A phenylalanine on one strand of our target, a PqqD family protein from a Paludibacteraceae bacterium, sits in the middle of today's binding site. Against it lie the first two helices of an 80-residue minibinder. The structures and binding effects I describe are all computed; none come from measurements.

Here is the target: MKIRIKSDIALSKTGFVFNPQTGESFSLNPMGSEIFCLLRDGFSTEEVVKIITDRFDVSAHSFSTDLDDFVAMLRRYELTDEA

And here is the starting binder: SEFMDLIEAVGKQGNINLMIKFAKFLKRKLEQGLIPRSDIEAANQYIEVVEAYERGEISEEEAKRRAKQAYEDYLKRVSN

Predicted complex (target, then binder):
């Protein structure tokens, strides 16, 4: 599944996100920032699971659950275009 | 700080509409007293640059250049 992140969202190197459509900011932890960048670069959720599990000692099942929660958060904060 | 880190991130996007929205965000945070004292000068400089663009006093490219300069001047102040 590919997630379309809006092209005008700002992400800082330190994980702060600004959404110009809502006028609000929030922060991501380092893992969240990596996931955000991968999704913005066009990787599918399946590809993100493989990339993260190849780089970190986490199970694909455990991380897939965390990734689903992360995507739900992106939608709640209005950071995605509807597919 | 959040505000200065976001100024850098917004500048890298190169999007004047994003800069305008972010300037409004900064103004709101200033009015609420939520911007640290060390950041206030840079925040005001950024806001003035965007408002000058909105008044037609400077071009989009000049606004981007001045906003980048305001961030760089901030970095010099906090490094001393």
């Amino acid at each position: 599944m590919k997630i379309r992140i809006k092209s005008d969202i700002a992400l800082s190197k330190t994980g702060f996100v600004f959404n110009p459509q809502t006028g609000e900011s929030f922060s991501l932890n380092p893992m969240g920032s990596e996931i955000f960048c991968l999704l913005r670069d066009g990787f599918s959720t399946e590809e993100v699971v493989k990339i993260i599990t190849d780089r970190f000692d986490v199970s694909a099942h455990s991380f897939s659950t965390d990734l689903d929660d992360f995507v739900a958060m992106l939608r709640r904060y209005e950071l995605t275009d509807e597919a | 700080s959040e505000f200065m880190d976001l100024i850098e991130a917004v500048g890298k996007q190169g999007n004047i509409n994003l800069m305008i929205k972010f300037a409004k965000f900064l103004k709101r945070k200033l009015e609420q007293g939520l911007i640290p004292r060390s950041d206030i000068e840079a925040a005001n400089q950024y806001i003035e640059v965007v408002e000058a663009y909105e008044r037609g006093e400077i071009s989009e490219e000049e606004a981007k250049r001045r906003a980048k300069q305001a961030y760089e001047d901030y970095l010099k102040r906090v490094s001393n």

That phenylalanine is target Phe18, and binder Leu6, Leu18, Lys21, Phe22 and Phe25 gather around it. Helix 1 also runs past target Ile9, Ser12, Thr14 and Phe16, while helix 2 reaches target Pro20, Gly23 and Ser25. Every change is to the binder, and each candidate is made from the running best and compared with it.

## Candidate 1

We change glutamine 13 to glutamate, leucine 18 to methionine and lysine 21 to glutamate. Gln13, on helix 1, hydrogen-bonds to the backbone of target Ile9; the helix 2 pair rests on target Phe18 and Pro20. Introducing these changes is predicted to lower binding, so the start remains the running best.

Met18 extends to target Asp8, Ile9 and Ala10, and Glu21 keeps lysine's partners. But Glu13 loses the hydrogen bond, and binder Arg28 loses its salt bridge to target Glu24. Added negative charge near the target's Asp8 may contribute.

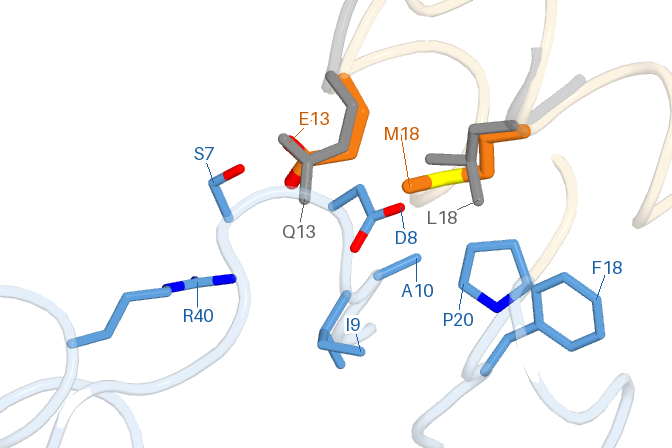
Leucine 18 to methionine and glutamine 13 to glutamate near target Asp8, Ile9, Ala10 and Phe18, with old side chains gray, new ones orange and target residues blue. Dashes in these pictures mark polar contacts in a single prediction; the text counts only contacts that most of the models share.

## Candidate 2

Now take glutamine 13 to methionine, at that same backbone hydrogen bond, and glutamate 41 to leucine, on helix 3 with no steady target contact. Predicted affinity goes up, and this becomes the running best.

Met13 lies against target Asp8, Ile9 and Ala10, while Leu41 stays out of the interface. A flexible nonpolar chain plausibly gains more here than the hydrogen bond offered, though Leu41 could help indirectly. Binder Arg28 again loses its salt bridge, so that link looks dispensable.

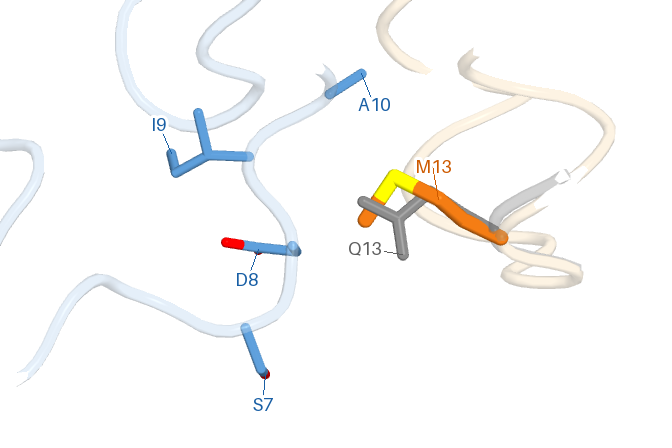
Glutamine 13 to methionine beside target Ser7, Asp8, Ile9 and Ala10.

## Candidate 3

Along helix 1, we change leucine 6 to valine, valine 10 to alanine and methionine 13 to glycine. Leu6 sits against target Phe16, Val17 and Phe18, Val10 grazes target Ala10, and Met13 covers target Asp8 through Ala10. Computed affinity is sharply reduced, and we keep the running best.

No reliable binding arrangement emerges. Every side chain here shrinks, which probably strips away too much nonpolar surface.

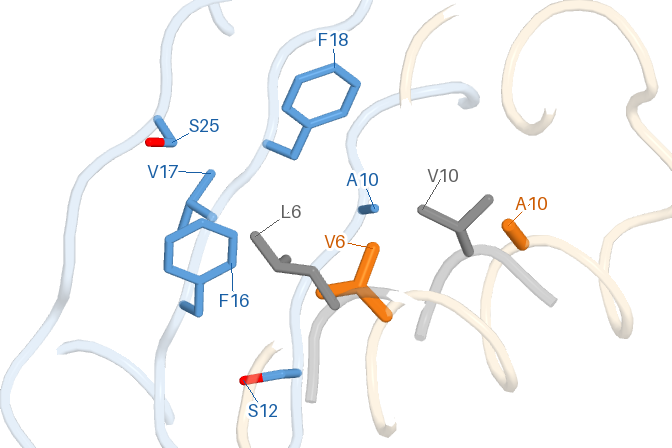
Leucine 6 to valine and valine 10 to alanine near target Ala10, Phe16, Val17 and Phe18.

## Candidate 4

Next come methionine 13 to histidine and phenylalanine 22 to isoleucine. Met13 lies along target Asp8 through Ala10, and Phe22, on helix 2, meets target Phe18. By prediction, the pair probably lowers affinity a great deal, so it is set aside.

The binder's placement becomes uncertain. Isoleucine gives up a ring-to-ring contact and histidine is stiffer and more polar than methionine; either could be responsible.

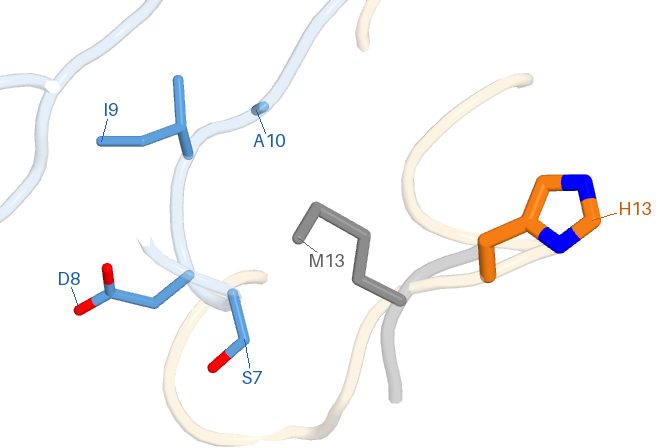
Methionine 13 to histidine beside target Asp8, Ile9 and Ala10.

## Candidate 5

Consider glutamate 2 to tryptophan, alanine 9 to lysine and phenylalanine 25 to tryptophan. On helix 1, Glu2 touches target Phe16 and hydrogen-bonds to target Ser25, and Ala9 sits against target Ser12. Phe25 contacts target Phe18 and Ser25. My read of the prediction is a large loss in affinity, leaving the running best in place.

There is no dependable complex to inspect. All three replacements are bigger, so I suspect crowding.

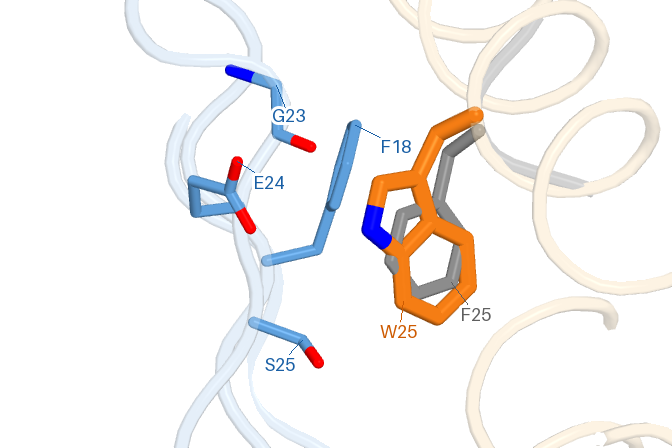
Phenylalanine 25 to tryptophan, laid onto the earlier design's pose, near target Phe18, Gly23, Glu24 and Ser25.

## Candidate 6

Here we have aspartate 5 to proline, glutamate 8 to isoleucine and alanine 9 to valine, all on helix 1. Asp5 hydrogen-bonds to target Thr14, Glu8 brushes target Lys13, and Ala9 faces target Ser12. This variant is expected to bind far less strongly and goes no further.

It finds no convincing position on the target. Proline cannot make aspartate's hydrogen bond and may distort the helix, while valine may be too wide beside the target's Ser12.

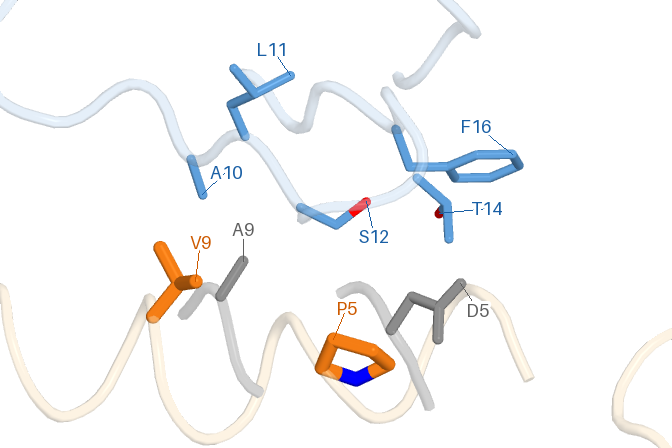
Aspartate 5 to proline and alanine 9 to valine near target Ser12, Thr14 and Phe16.

## Candidate 7

We change glutamate 2 to threonine, aspartate 5 to histidine and phenylalanine 25 to methionine. Glu2 and Asp5 hydrogen-bond to target Ser25 and Thr14 respectively, and Phe25 leans on target Phe18 and Ser25. Introducing the set should leave predicted binding about intact, and the running best stands.

Both hydrogen bonds disappear. However, His5 rests on target Lys13 and Thr14, and Met25 keeps target Phe18. Elsewhere, binder Phe3 picks up target Phe16 and Ser25, Leu6 gains target Ala10, and binder Lys12 no longer sits close to the similarly charged target Lys13. Gains and losses seem to cancel.

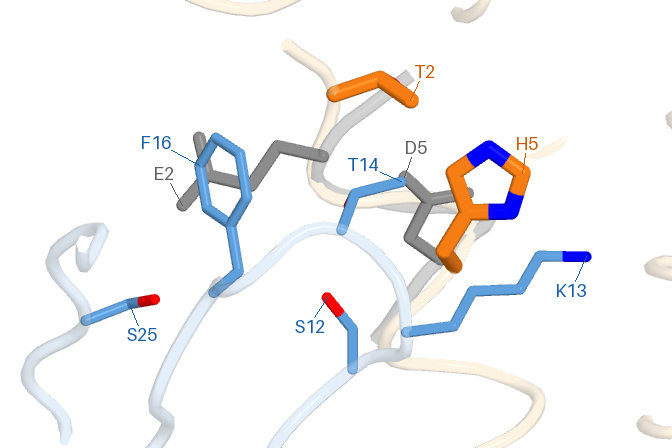
Aspartate 5 to histidine and glutamate 2 to threonine near target Lys13, Thr14, Phe16 and Ser25.

## Candidate 8

On helix 2, take phenylalanine 22 to valine and phenylalanine 25 to valine. Both rings contact target Phe18, and the second also meets target Ser25. Predicted affinity drops steeply, so neither change is kept.

The complex is no longer well defined. Valine is nonpolar, but probably too short to reach the target's ring, and its branching near the backbone suits helices poorly.

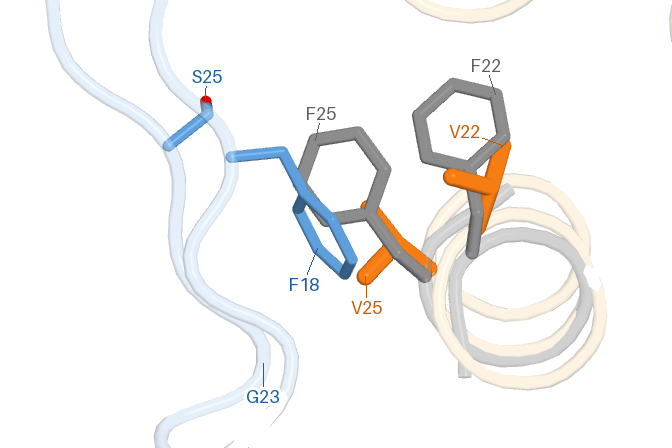
Phenylalanines 22 and 25 to valine, laid onto the earlier design's pose, near target Phe18, Gly23 and Ser25.

## Candidate 9

Now glutamate 2 to asparagine accompanies alanine 9 to glycine. Glu2 engages target Phe16 and Ser25, and Ala9 fits against target Ser12. Modelled affinity is greatly reduced, and the running best stays.

Asn2 keeps target Phe16 without the hydrogen bond, and Gly9 only skims target Ala10 through Ser12. Binder Glu8 gains target Lys13, but Asp5 stops resting on target Thr14 and Leu6 loses target Val17. Candidate 7 tolerates losing position 2's hydrogen bond, so I suspect glycine, which removes a methyl group and loosens helices.

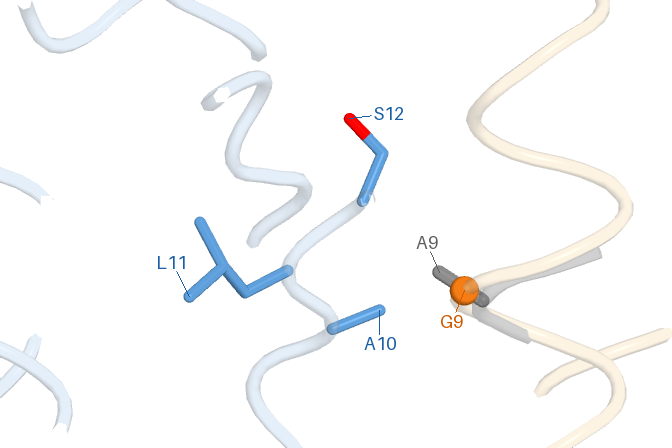
Alanine 9 to glycine beside target Ala10, Leu11 and Ser12.

## Candidate 10

Back on helix 2, we change lysine 21 to leucine, phenylalanine 22 to valine and arginine 28 to serine. Lys21 lies across target Phe18 and Pro20, Phe22 adjoins target Phe18, and Arg28 hydrogen-bonds to the backbone of target Gly23. The calculation says this probably lowers affinity severely, so we leave it behind.

No trustworthy docking results. Valine removes a ring, and serine is probably too short to replace arginine's bond, but I cannot apportion blame.

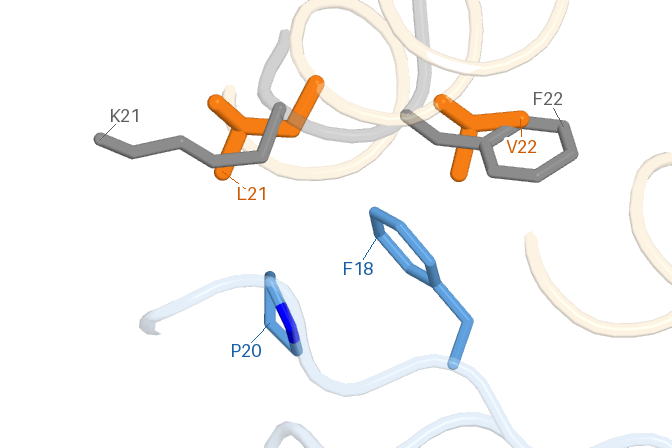
Lysine 21 to leucine and phenylalanine 22 to valine near target Phe18 and Pro20.

## Candidate 11

The changes are valine 10 to tryptophan and lysine 21 to isoleucine. Val10 lightly touches target Ala10, and Lys21 spans target Phe18 and Pro20. I read the prediction as a major loss in affinity, with the running best unchanged.

The binder has no clear seat on the target. Tryptophan may not fit valine's space, or branched isoleucine may sit poorly where a flexible chain lies.

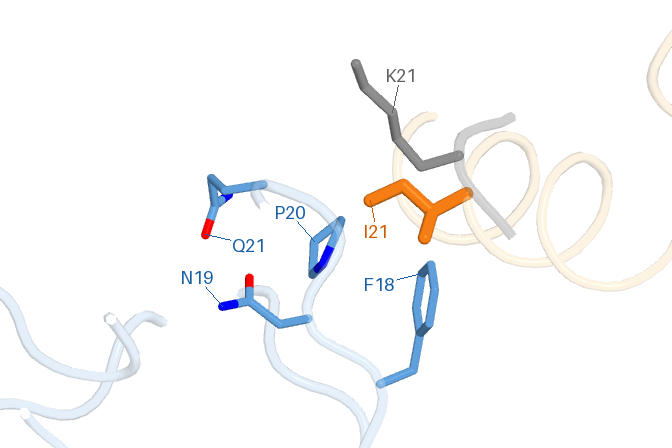
Lysine 21 to isoleucine, laid onto the earlier design's pose, near target Phe18, Asn19, Pro20 and Gln21.

## Candidate 12

Next are leucine 6 to glutamine, phenylalanine 22 to valine and phenylalanine 25 to histidine. All three original residues touch target Phe18, with Leu6 also covering target Phe16 and Val17. The variant is predicted to bind much less strongly and is dropped.

Its position on the target is unresolved. The ring's surroundings become more polar and less filled, which likely undermines hydrophobic burial.

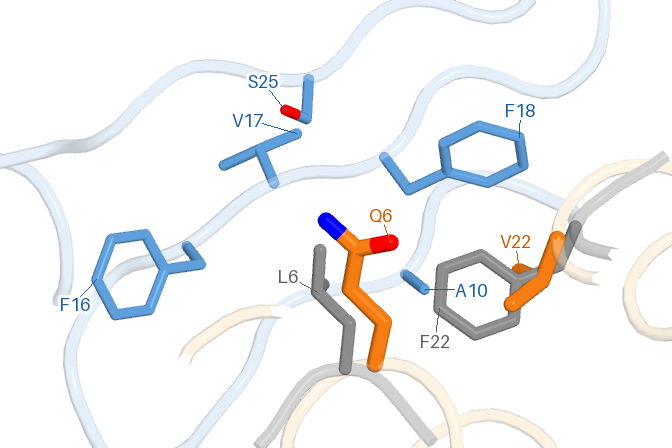
Leucine 6 to glutamine and phenylalanine 22 to valine, laid onto the earlier design's pose, near target Phe16, Val17 and Phe18.

## Candidate 13

We change leucine 6 to isoleucine, against target Phe16 through Phe18, and leucine 18 to arginine, against target Phe18 and Pro20. Introducing these is expected to lower binding greatly, so both leucines stay.

No credible complex forms in the calculation. Arginine brings charge to a nonpolar patch, and isoleucine branches differently from leucine, so either could spoil the fit.

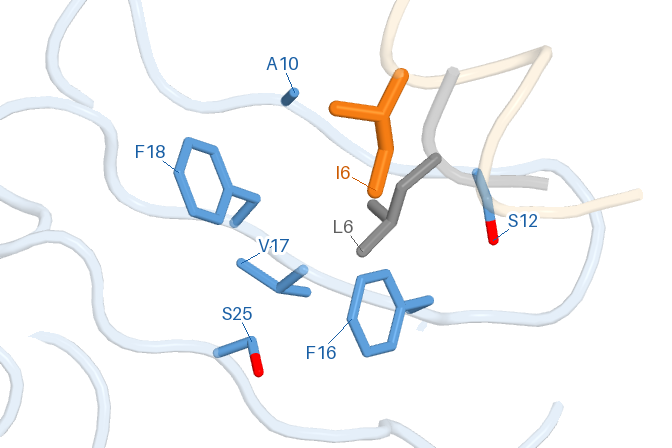
Leucine 6 to isoleucine near target Ala10, Phe16, Val17 and Phe18.

## Candidate 14

Now take glutamate 2 to aspartate and lysine 21 to serine. Glu2 contacts target Phe16 and Ser25, while Lys21 contacts target Phe18 and Pro20. Predicted affinity goes down, and the running best holds.

Asp2 keeps target Phe16 but loses the hydrogen bond to target Ser25. Ser21 keeps both partners, and binder Glu8 gains a salt bridge to target Lys13. Perhaps the shorter chains cover less surface, though the contacts don't settle it.

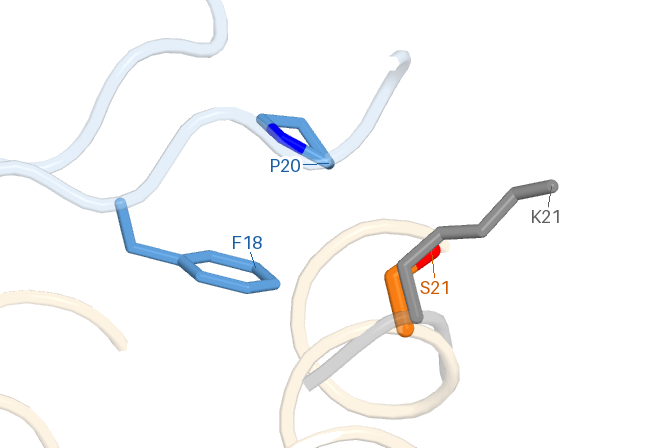
Lysine 21 to serine beside target Phe18 and Pro20.

## Candidate 15

This candidate pairs glutamate 2 to valine, by target Phe16 and Ser25, with alanine 9 to arginine, against target Ser12. Computed affinity is heavily reduced, so neither carries forward.

The binding geometry cannot be pinned down. Arginine may be too bulky, and it brings positive charge near target Lys13. Glycine, valine, lysine and arginine at binder position 9 all accompany large predicted losses, though always alongside other changes.

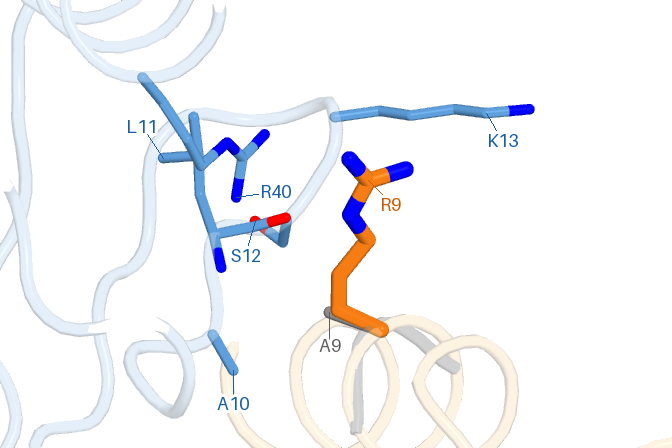
Alanine 9 to arginine, laid onto the earlier design's pose, near target Ala10, Ser12, Lys13 and Arg40.

## Candidate 16

We change glutamate 2 to proline, arginine 37 to glutamate and valine 50 to alanine. Glu2 touches target Phe16 and hydrogen-bonds to target Ser25; the other two, on helix 3, have no lasting target contact. By prediction, the combination probably boosts affinity, and it becomes the running best.

Pro2 rests on target Phe16 without the hydrogen bond. Proline suits the start of a helix and offers a nonpolar ring to an aromatic face. Glu37 and Ala50 remain outside the interface, but could contribute through the fold.

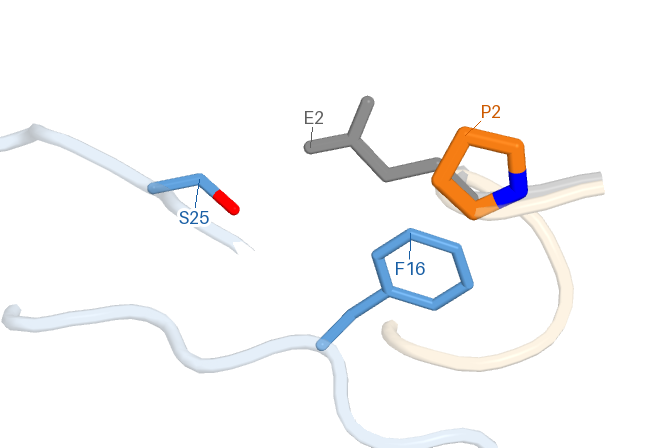
Glutamate 2 to proline near target Phe16 and Ser25.

## Candidate 17

Consider asparagine 15 to lysine, lysine 21 to glutamine and valine 78 to isoleucine. Asn15, in a loop, grazes target Asp8, Lys21 lies on target Phe18 and Pro20, and Val78, on helix 4, makes no regular target contact. My read of the prediction is probably no real difference, so the running best remains.

Lys15 now rests against target Asp8, Gln21 keeps lysine's partners, and Ile78 stays clear. Binder position 21 apparently doesn't need a positive charge.

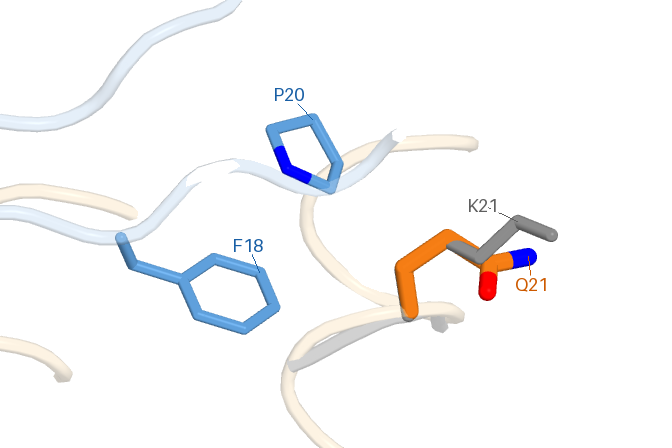
Lysine 21 to glutamine beside target Phe18 and Pro20.

## Candidate 18

Here we have isoleucine 7 to leucine, lysine 21 to glutamine and phenylalanine 25 to tyrosine. Ile7, on helix 1, has no steady partner on the target. Lys21 and Phe25 share target Phe18, and reach target Pro20 and Ser25 respectively. This variant is predicted to bind more strongly and takes over as the running best.

Tyr25 preserves the ring's contacts and adds a hydrogen bond to target Ser25. Gln21 keeps the same partners, and Leu7 stays off the target. Since Gln21 also appears in the neutral candidate 17, tyrosine's hydroxyl is my leading explanation, though it is never tested alone.

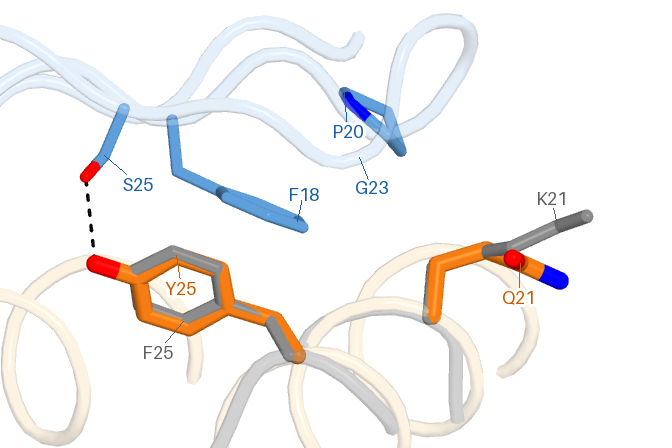
Phenylalanine 25 to tyrosine and lysine 21 to glutamine near target Phe18, Pro20, Gly23 and Ser25.

## Candidate 19

We change methionine 13 to tyrosine, along target Asp8 through Ala10, and tyrosine 25 to leucine, where the ring meets target Phe18 and hydrogen-bonds to target Ser25. Introducing both is predicted to lower binding sharply, and the running best stays.

No placement is well supported. Leucine loses the ring and hydroxyl, but candidate 7 tolerates methionine there, so leucine's shape or a poorly fitting Tyr13 may matter more.

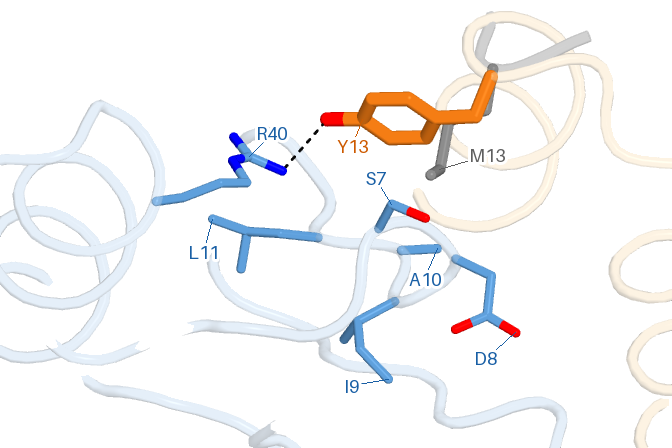
Methionine 13 to tyrosine near target Asp8, Ile9, Ala10 and Arg40.

## What this target wants

The overall best is candidate 18, which also carries the changes from candidates 2 and 16. It is predicted to bind far better than the start, with a confidently modelled interface.

Its sequence is: SPFMDLLEAVGKMGNINLMIQFAKYLKRKLEQGLIPESDILAANQYIEVAEAYERGEISEEEAKRRAKQAYEDYLKRVSN

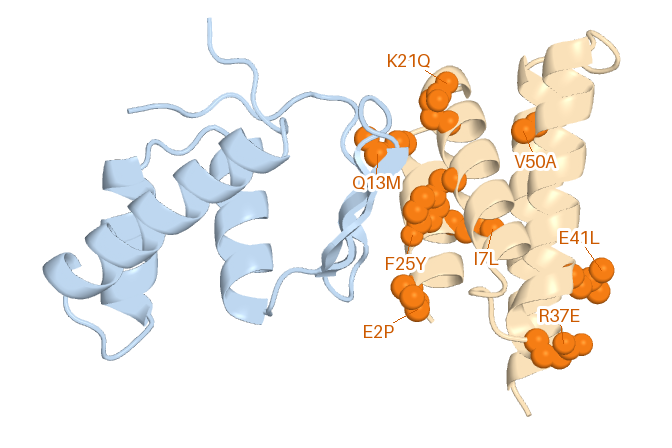
The whole final complex, with the target pale blue, the binder pale orange and side chains that differ from the start as orange spheres.

The predictions favor surrounding target Phe18 with well-fitted, mostly nonpolar side chains: binder Leu6, Leu18, Phe22 and Tyr25, the last also hydrogen-bonding to target Ser25. At binder position 21, glutamine or lysine can lie across target Phe18 and Pro20.

Along helix 1, they favor Pro2 on target Phe16, a small Ala9 against target Ser12, and a flexible Met13 along target Asp8 through Ala10. Binder Asp5 and Arg28 retain hydrogen bonds to target Thr14 and the target's Gly23 backbone, although the first appears replaceable.

Because the changes come in groups, the warnings are inferences. The predictions disfavor replacing binder Leu6 or Ala9, removing the ring at position 22, putting glycine or an aromatic ring at 13, and introducing short or polar side chains where leucine and phenylalanine cover the target's Phe18.